The site on this target, a bacterial methylated-DNA--protein-cysteine methyltransferase-related protein, poses a problem of mixed chemistry. Its helices expose tryptophan, leucine and methionine side chains among arginines and aspartates, so a binder must cover nonpolar surface while accommodating charges of both signs. The binder here is a 124-residue nanobody. All structures and binding effects described are computed rather than observed in experiments.

Target sequence: MANVDRPFEAVWKIVKKIPRGRVATYGQISQLIGRRLTPVGVGWAIRAAGDDRIPWQRVVNASGGISTDDQHPGLQRAMLEAEGVRFERDGRIDLARYGWKPRLR

Starting binder: EVQLVESGGGVVQPGRSLRLSCAASGFTISSQGTHWVRQAPGKGLEWIGNIDRDGDTDYNPSLKSLVTISRDDSTNTLYLQMNSLRAEDTAIYYCAKIEPFSPFDEDGSILVYWGKGTLVTVSS

A model of the two together, with the target as the first chain:
């Protein structure tokens, strides 16, 4: 809890810990930072880091869903597939299989 | 306002090299990460790699030995160098950037700016 006055940095630290090939939900990250931000606030924190500072592609919604910004799988999906994540037929990720299960204190 | 325009595609023989360009306008390519992706006929998108604002690159492990991403900040241009091209490298090649956005309705949306793509055909 070293970042009580910097909740965005707390999000960035957690997101950096998500292993390649695993995903975490916005709600899971919110919980891991003691709910200092809502899941929407976690999304804002990820936006503030920018594309190139954290593995943003590993953060997904509560249903295992990713961006719906185009008709194709999109950039996020392509990056996750390069990490070995498989998508279900409906475009969602099986969180039981790919969900990050941290052993954080 | 934000535009990405790929160029340099064409027909090339197997074993040859090709350099693709992506001219950016409406933003400075050194201020954010940018990506190369490709789509082979009948296939989904395949991520090639990115270059971050500090110039550090990350690549799809399956393509790492074949590609190099670079940029020229003075011309605001991103490059993809491809070597030892194979028929399976035939694809439309795109550059892309994301802009995490402020408004969203639900379920986390992002804005991705895509170029129109440039076609590379590797054919004997």
């Amino acid at each position: 809890m070293a970042n009580v006055d910097r909740p965005f940095e707390a999000v960035w630290k957690i997101v950096k810990k998500i292993p390649r090939g695993r995903v975490a939900t916005y709600g899971q990250i919110s919980q891991l930072i003691g709910r200092r931000l809502t899941p929407v606030g976690v999304g804002w924190a990820i936006r503030a880091a920018g594309d190139d500072r954290i593995p943003w592609q590993r953060v997904v919604n509560a249903s295992g869903g990713i961006s719906t910004d185009d008709q194709h799988p999109g950039l996020q999906r392509a990056m996750l597939e390069a990490e070995g994540v498989r998508f279900e037929r409906d475009g969602r990720i099986d969180l039981a299989r790919y969900g990050w299960k941290p052993r954080l204190r | 306002e934000v535009q990405l325009v790929e160029s340099g595609g064409g027909v090339v023989q197997p074993g040859r090299s090709l350099r693709l360009s992506c001219a950016a306008s409406g933003f400075t390519i050194s201020s954010q990460g940018t990506h190369w992706v490709r789509q082979a006929p009948g296939k989904g998108l395949e991520w090639i790699g990115n270059i971050d604002r500090d110039g550090d690159t990350d690549y799809n492990p399956s393509l790492k030995s074949l590609v190099t991403i670079s940029r020229d900040d003075s011309t605001n241009t991103l490059y993809l160098q491809m070597n030892s091209l194979r028929a399976e490298d035939t694809a439309i090649y795109y550059c892309a950037k994301i802009e995490p956005f402020s408004p969203f309705d639900e379920d986390g949306s992002i804005l991705v700016y895509w170029g129109k793509g440039t076609l590379v055909t590797v054919s004997s």

Numbering is sequential along each chain and follows no antibody scheme. At the start, binder His35 in CDR1 contacts target Asp51, Leu75 and Met79. CDR2 forms salt bridges with target Arg20, Asp52 and Arg53, while CDR3 reaches target Trp44 and Trp56. Each round makes replacements in the binder, starting from the best design so far, and only improvements are carried forward.

## Round 1

Here is what Asp107Leu + Gly108Leu + Ile110Thr does to this binder: it keeps predicted affinity about unchanged. In CDR3, Leu108 lies against target Tyr26, Trp56 and Ser67 and makes a backbone hydrogen bond with that serine. The smaller Thr110 keeps target Trp56 but loses Ser67, and position 107 remains peripheral. Gains and losses may cancel.

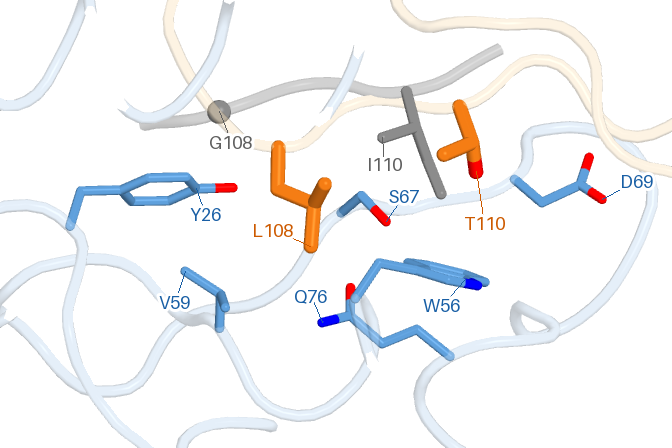
Gly108Leu and Ile110Thr near target Tyr26, Trp56 and Ser67, with old side chains gray, new ones orange and target residues blue. Each close-up shows one of several predicted models, with close polar atoms joined by dashes; the discussion ignores those that don't recur across predictions.

## Round 2

Asn50Gly + Arg53Ser leaves the nanobody a weaker predicted binder. In CDR2, Asn50 only grazes the target, but binder Arg53 forms a salt bridge with target Asp52 and a hydrogen bond to the backbone of target Ala49. Short, neutral serine probably cannot replace these, although the variant has no reliable modelled placement to confirm it.

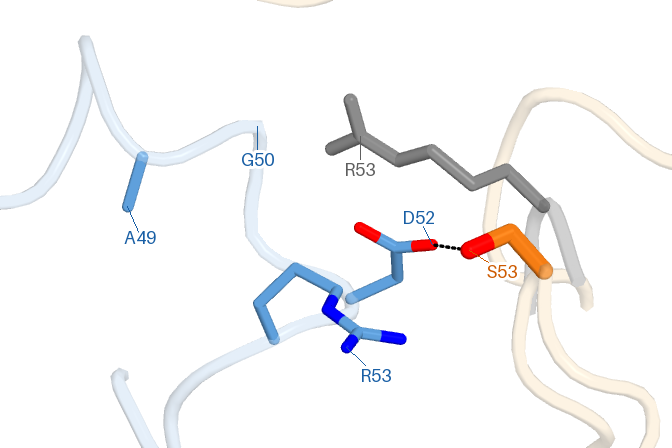
Arg53Ser beside target Ala49, Asp52 and Arg53.

## Round 3

With His35Gly + Asp58Glu + Phe104Val in place, the target is predicted to be engaged less well than by the starting design. Glycine removes the ring that hydrogen-bonds to target Asp51, glutamate lengthens the partner of target Arg20, and valine shrinks the group against target Trp44. The resulting complex is uncertain, and no replacement can be singled out.

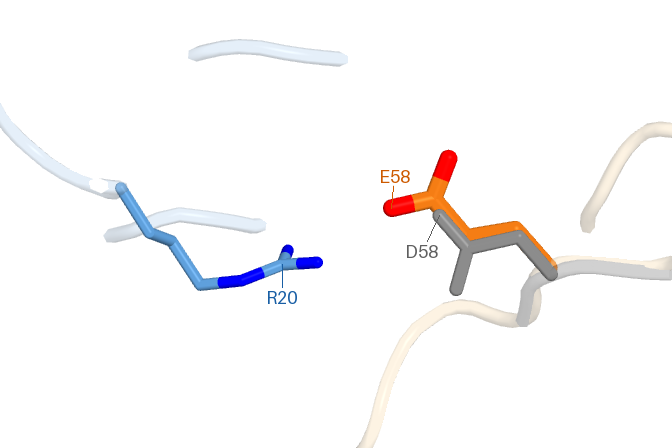
Asp58Glu near target Arg20, with the variant laid onto the earlier design's pose.

## Round 4

Ile98Asp + Phe101Tyr lowers predicted affinity. In CDR3, Ile98 rests against target Asp51 and Trp56, while Phe101 only brushes target Trp44 and Arg47. An aspartate at 98 would put negative charge beside another carboxylate and an aromatic ring. That is a plausible cost, but the variant yields no dependable structure.

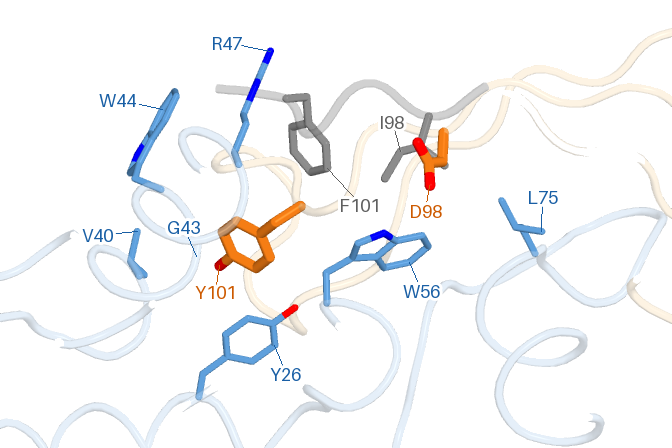
Ile98Asp and Phe101Tyr with target Trp44, Arg47 and Trp56.

## Round 5

Gly33Phe + Asn50Tyr + Ser109Tyr leaves the design a weaker binder in the prediction. The original residues, one in each CDR, make only glancing contact, the first two near target Asp51 and the last near target Thr68. Aromatic rings may crowd these places, though the variant cannot be positioned with confidence.

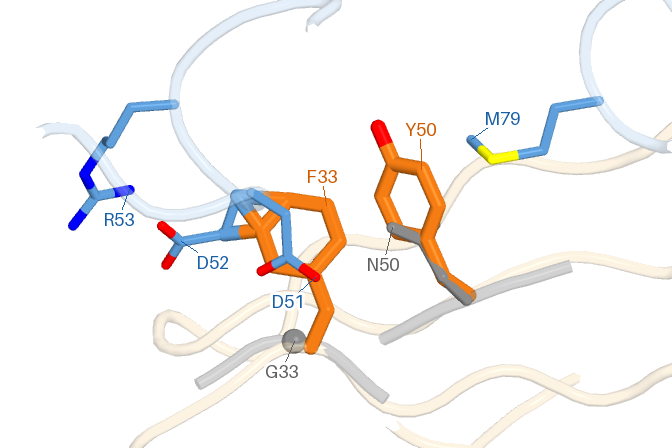
Gly33Phe and Asn50Tyr near target Asp51, Asp52 and Met79.

## Round 6

With Asp107Ser in place, predicted engagement is far better than with the starting design, and the replacement is carried forward. Asp107 in CDR3 scarcely reaches target Asn61, and Ser107 has no stable partner, so local contacts do not explain the gain. Elsewhere, framework Trp47 gains packing against target Ala82, and binder Asp52 no longer sits close to the like charge of target Asp52.

Removing the charge at 107 may let the binder settle differently. If so, the leucine in round 1 is either a poorer substitute or masked by the accompanying replacements.

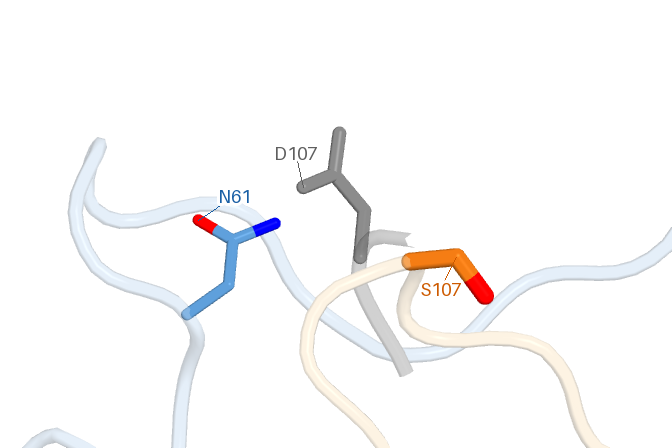
Asp107Ser near target Asn61.

## Round 7

The computed effect of Gly108Leu is lower affinity. In the best design so far, Gly108 makes a backbone-to-backbone hydrogen bond with target Thr68. Leucine trades it for contact with target Tyr26, while binder Phe104 and Ile110 lose their packing against target Arg47 and Ser67, respectively. The added nonpolar contact apparently does not repay the disturbance to CDR3.

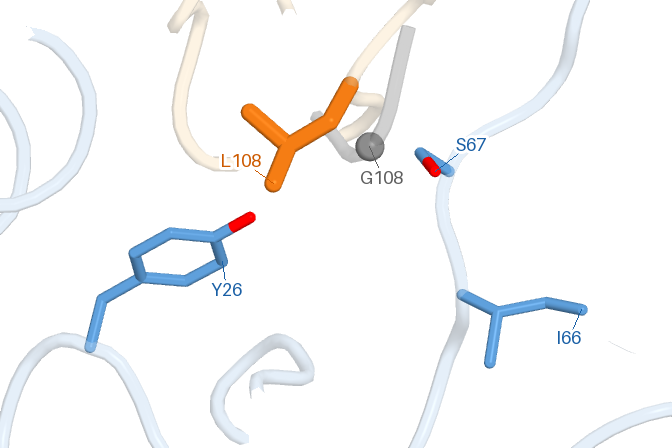
Gly108Leu with target Tyr26, Ile66 and Ser67.

## Round 8

Ser109His leaves the nanobody about an equally good binder by prediction, and serine is retained. Both residues only skim target Ser67 and Thr68. The larger ring finds no new partner, consistent with a side chain that contributes little in this arrangement of CDR3.

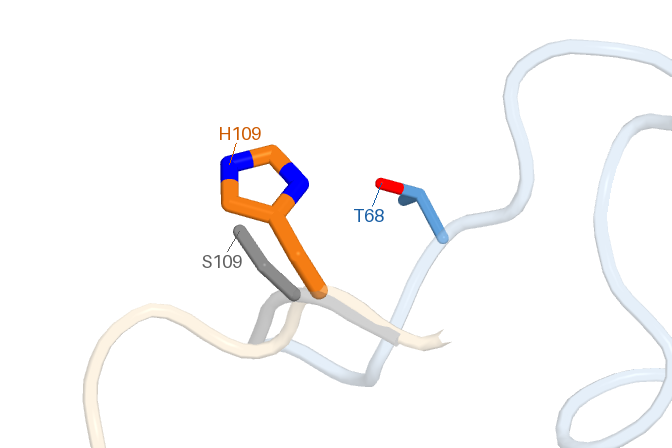
Ser109His beside target Thr68.

## Round 9

With Pro100Asp + Ile110Gln in CDR3, the target is predicted to be engaged far less well than by the best design so far. Asp100 gains a salt bridge with target Arg47, but binder Phe104 loses its packing against that arginine. Gln110 keeps target Trp56 while giving up Ser67 and the backbone bond to Thr68. Losing proline's rigidity and isoleucine's fit may outweigh the new charge pair.

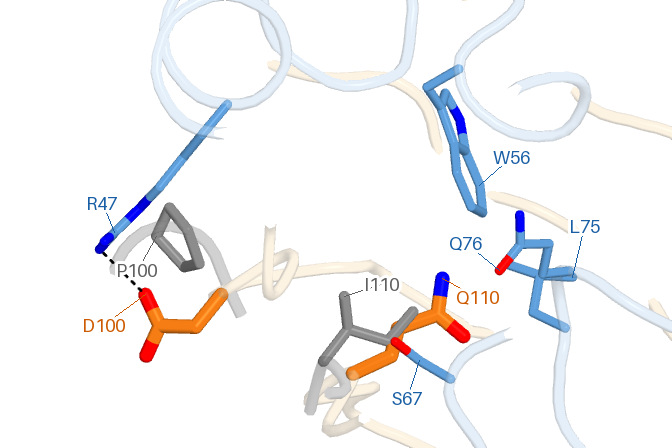
Pro100Asp and Ile110Gln with target Arg47, Trp56 and Ser67.

## Round 10

Here is what Gly108Pro does to this binder: it lowers predicted affinity. Proline meets target Tyr26 and Gly43, but the backbone bonds from binder positions 108 and 110 to target Thr68 disappear. Packing against target Arg47 passes from binder Phe104 to Pro100. Proline restricts the backbone and lacks an amide hydrogen, which may suit this loop arrangement poorly.

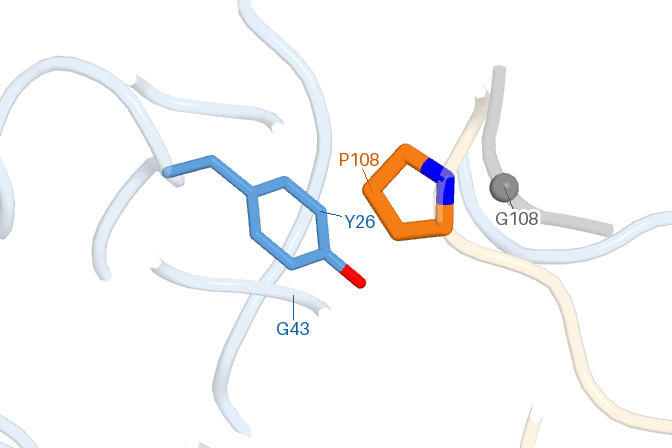
Gly108Pro near target Tyr26 and Gly43, with the old binder laid onto the new pose.

## Round 11

Ile98Pro + Gly108Pro leaves a binder that is expected to be weaker. Pro98 keeps isoleucine's contacts with target Asp51 and Leu75 but loses Trp56. Pro108 again meets target Tyr26 and Gly43, and the backbone bonds to target Thr68 are again absent. CDR3 also loses packing against target Arg47 and Ser67, so it seems to surrender more than it gains.

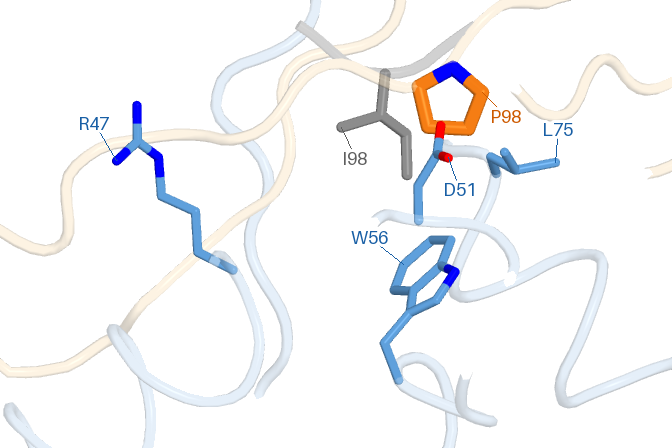
Ile98Pro among target Asp51, Trp56 and Leu75.

## Round 12

With His35Phe in place, modelled engagement is far worse than in the best design so far. His35 lies against target Leu75 and Met79, which might seem to suit phenylalanine, yet no trustworthy complex emerges. Target Asp51 is also nearby and accepts a hydrogen bond from this histidine in the starting design. The position may therefore need a compact ring with polar atoms.

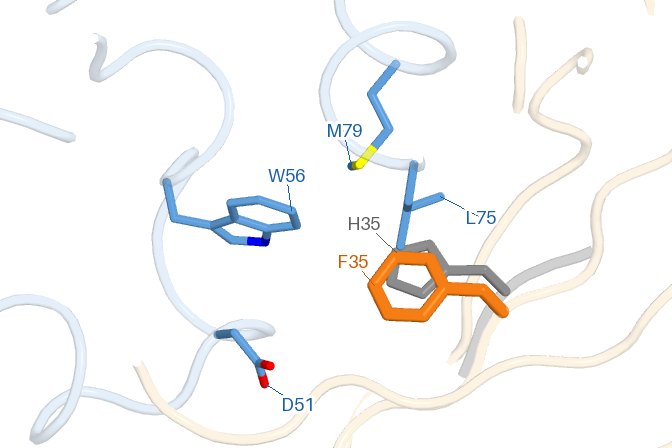
His35Phe with target Asp51, Leu75 and Met79.

## Round 13

Phe101Tyr + Ser102Asn + Gly108Pro raises predicted affinity, and all three replacements are carried forward. Where Phe101 only grazes target Arg47, Tyr101 packs against target Trp44, Arg47 and Ala48. Pro108 gives up the bond to target Thr68 and rests on Val40, Gly43 and Trp44. Asn102 loses serine's backbone bond to target Arg47, but that arginine gains a salt bridge from binder Asp105 and a backbone bond from Ser107.

CDR3 appears to regroup around this target helix, at the cost of some packing elsewhere. Tyr101 and Pro108 both occur in earlier losing variants, so the benefit probably depends on the combination.

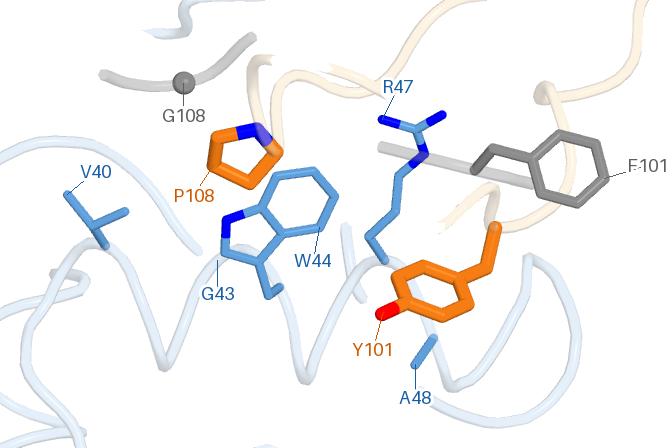
Gly108Pro and Phe101Tyr near target Val40, Trp44 and Arg47, with the old binder laid onto the new pose.

## Round 14

Ile98Leu + Leu111Lys leaves the nanobody a stronger predicted binder, and both replacements are kept. Leu98 contacts target Asp51 and Trp56 just as isoleucine does, and neither residue at 111 touches the target consistently. The contacts do not explain the gain. A better fit at 98 and a more polar CDR3 surface at 111 are both possible causes.

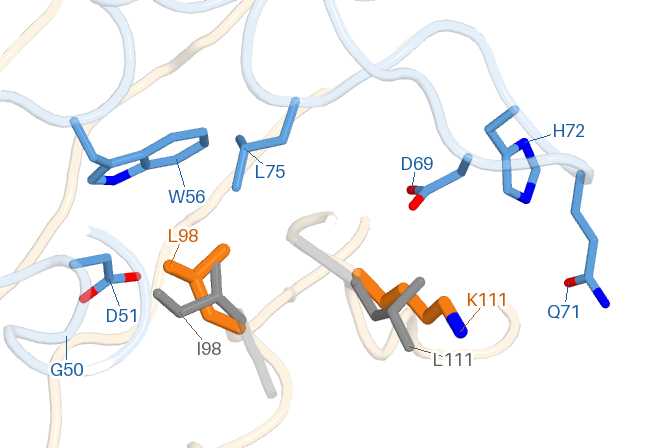
Ile98Leu and Leu111Lys with target Asp51, Trp56, Asp69 and Leu75.

## Round 15

With His35Trp + Arg53Gln + Ser107Trp in place, the target is predicted to be engaged far less well than by the best design so far. Trp35 reaches target Trp56 but loses the hydrogen bond to Asp51, and Gln53 loses arginine's hold on target Asp52. Trp107 finds target Val40, yet the binder shifts and the salt bridge from its Asp105 to target Arg47 breaks. Added bulk seems a poor exchange for these polar contacts.

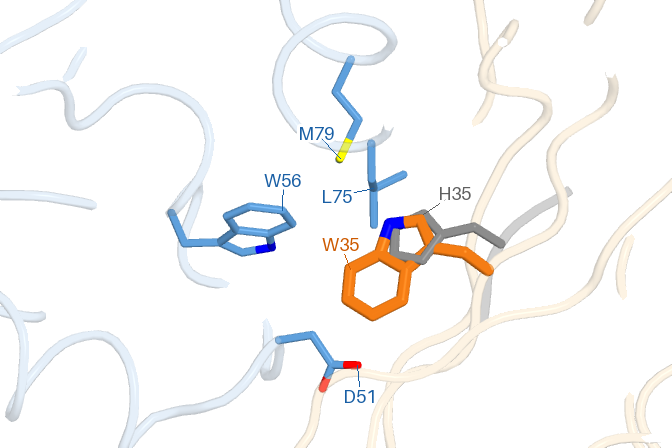
His35Trp among target Asp51, Trp56, Leu75 and Met79.

## Round 16

The computed effect of His35Trp + Tyr101Lys + Ser109Gln is a large drop in affinity. Trp35 again packs more widely without hydrogen-bonding to target Asp51. Lys101 loses tyrosine's packing against target Trp44 and Ala48, and Gln109 exchanges a backbone bond to target Arg47 for contact with Ser67. Any of these losses could contribute.

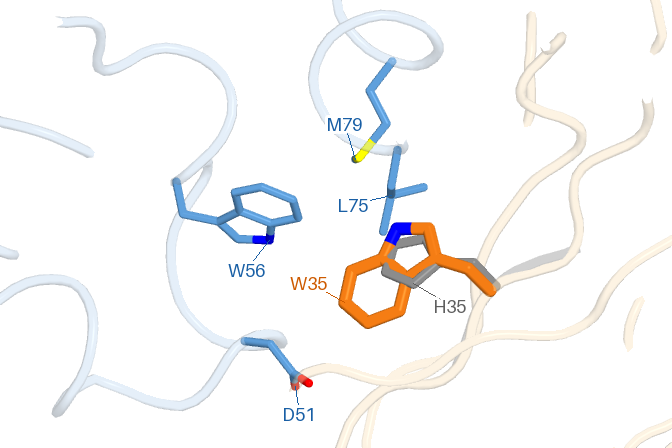
His35Trp beside target Asp51, Trp56, Leu75 and Met79.

## Round 17

Ser107Ile leaves the design a weaker predicted binder. Both side chains make only marginal contact with target Trp44 and Arg47, so the contacts offer no explanation. A branched, nonpolar residue may be unfavorable where it finds little to pack against, or it may alter the loop's shape.

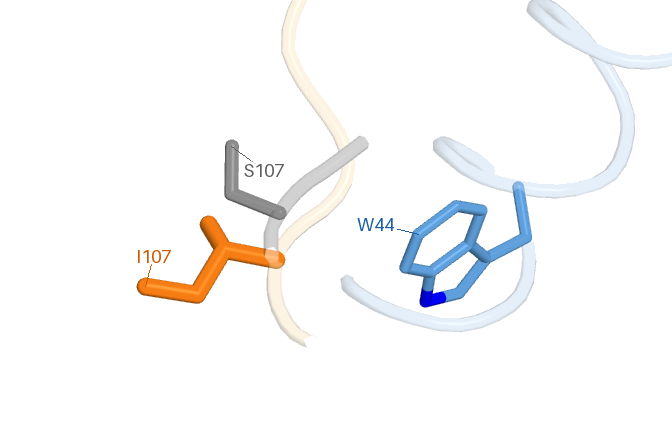
Ser107Ile near target Trp44.

## Round 18

With Arg53Asn + Val112His in place, modelled engagement is far worse than in the best design so far. Asn53 loses the salt bridge, backbone bond and packing with target Asp52. In CDR3, His112 keeps valine's contact with target Leu75 and extends to Trp56, while binder Leu98 loses that tryptophan. Both a loosened CDR2 and crowding near Leu98 could be responsible.

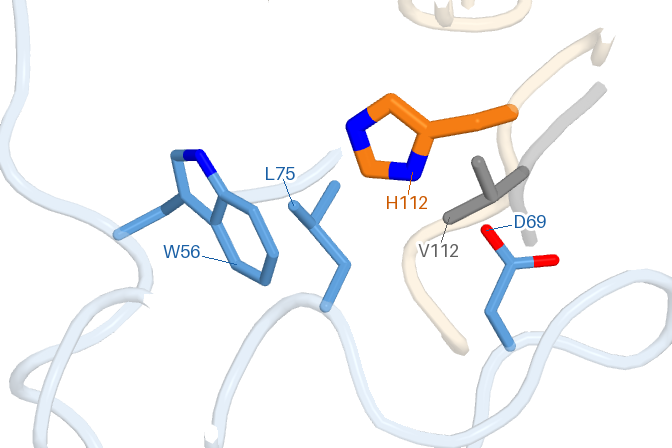
Val112His with target Trp56, Asp69 and Leu75.

## Round 19

Arg53His + Asp105Gln keeps predicted affinity about unchanged and is not carried forward. His53 preserves the backbone bond and packing with target Asp52 and hydrogen-bonds to target Asp52 and Arg53, without arginine's like-charge approach to the latter. Gln105 stays against target Trp44 and hydrogen-bonds to Arg47, which also gains a backbone bond from binder Glu99. Hydrogen bonds appear able to stand in for the lost salt bridges.

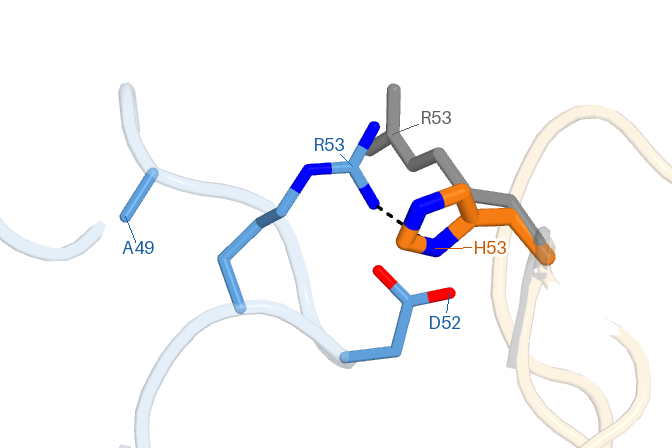
Arg53His beside target Ala49, Asp52 and Arg53.

## What the predictions favor

The best design overall comes from round 14 and carries Ile98Leu + Phe101Tyr + Ser102Asn + Asp107Ser + Gly108Pro + Leu111Lys. It is predicted to bind far better than the start, with a confidently modelled interface.

Final binder: EVQLVESGGGVVQPGRSLRLSCAASGFTISSQGTHWVRQAPGKGLEWIGNIDRDGDTDYNPSLKSLVTISRDDSTNTLYLQMNSLRAEDTAIYYCAKLEPYNPFDESPSIKVYWGKGTLVTVSS

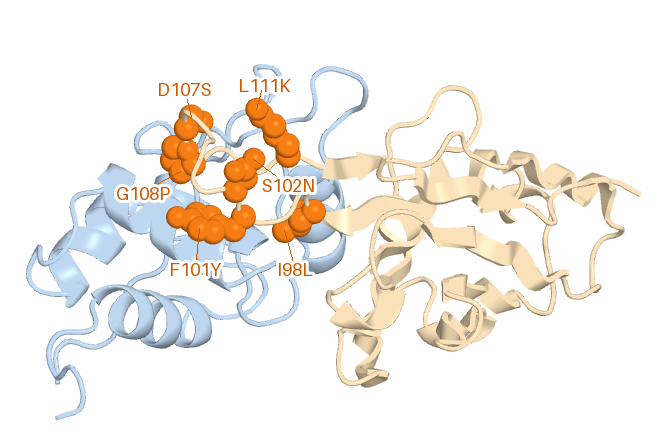
The whole final complex, with the target pale blue, the binder pale orange and side chains that differ from the start as orange spheres.

The predictions favor a binder that covers the nonpolar helical surface while giving the neighboring charges polar partners. Histidine at binder position 35 does both, bonding to target Asp51 and lying against Leu75 and Met79. Position 53 needs a side chain that holds target Asp52, as arginine does and as histidine does in the variant with Gln105. Binder Asp58 pairs with target Arg20, and framework Leu45, Trp47, Asn60 and Trp114 cover the target between His72 and Ala82, although these framework residues are never varied.

In CDR3, aliphatic residues at 98, 110 and 112 suit target Trp56 and Leu75. Tyr101 and Pro108, introduced together with Asn102, pack around target Trp44, while an acid or amide at 105 and the loop backbone engage target Arg47. Small, neutral serine is favored at 107 despite making little contact.

The predictions disfavor variants with glycine or larger aromatics at 35, serine or amides at 53, aspartate or proline at 98, and aspartate or isoleucine at 107. Leucine or proline introduced alone at 108 also fares poorly. Many of these replacements are tested only in combination, but the pattern recurs: a new contact does not ensure better predicted binding, and it has to be weighed against the hydrogen bonds and packing it displaces.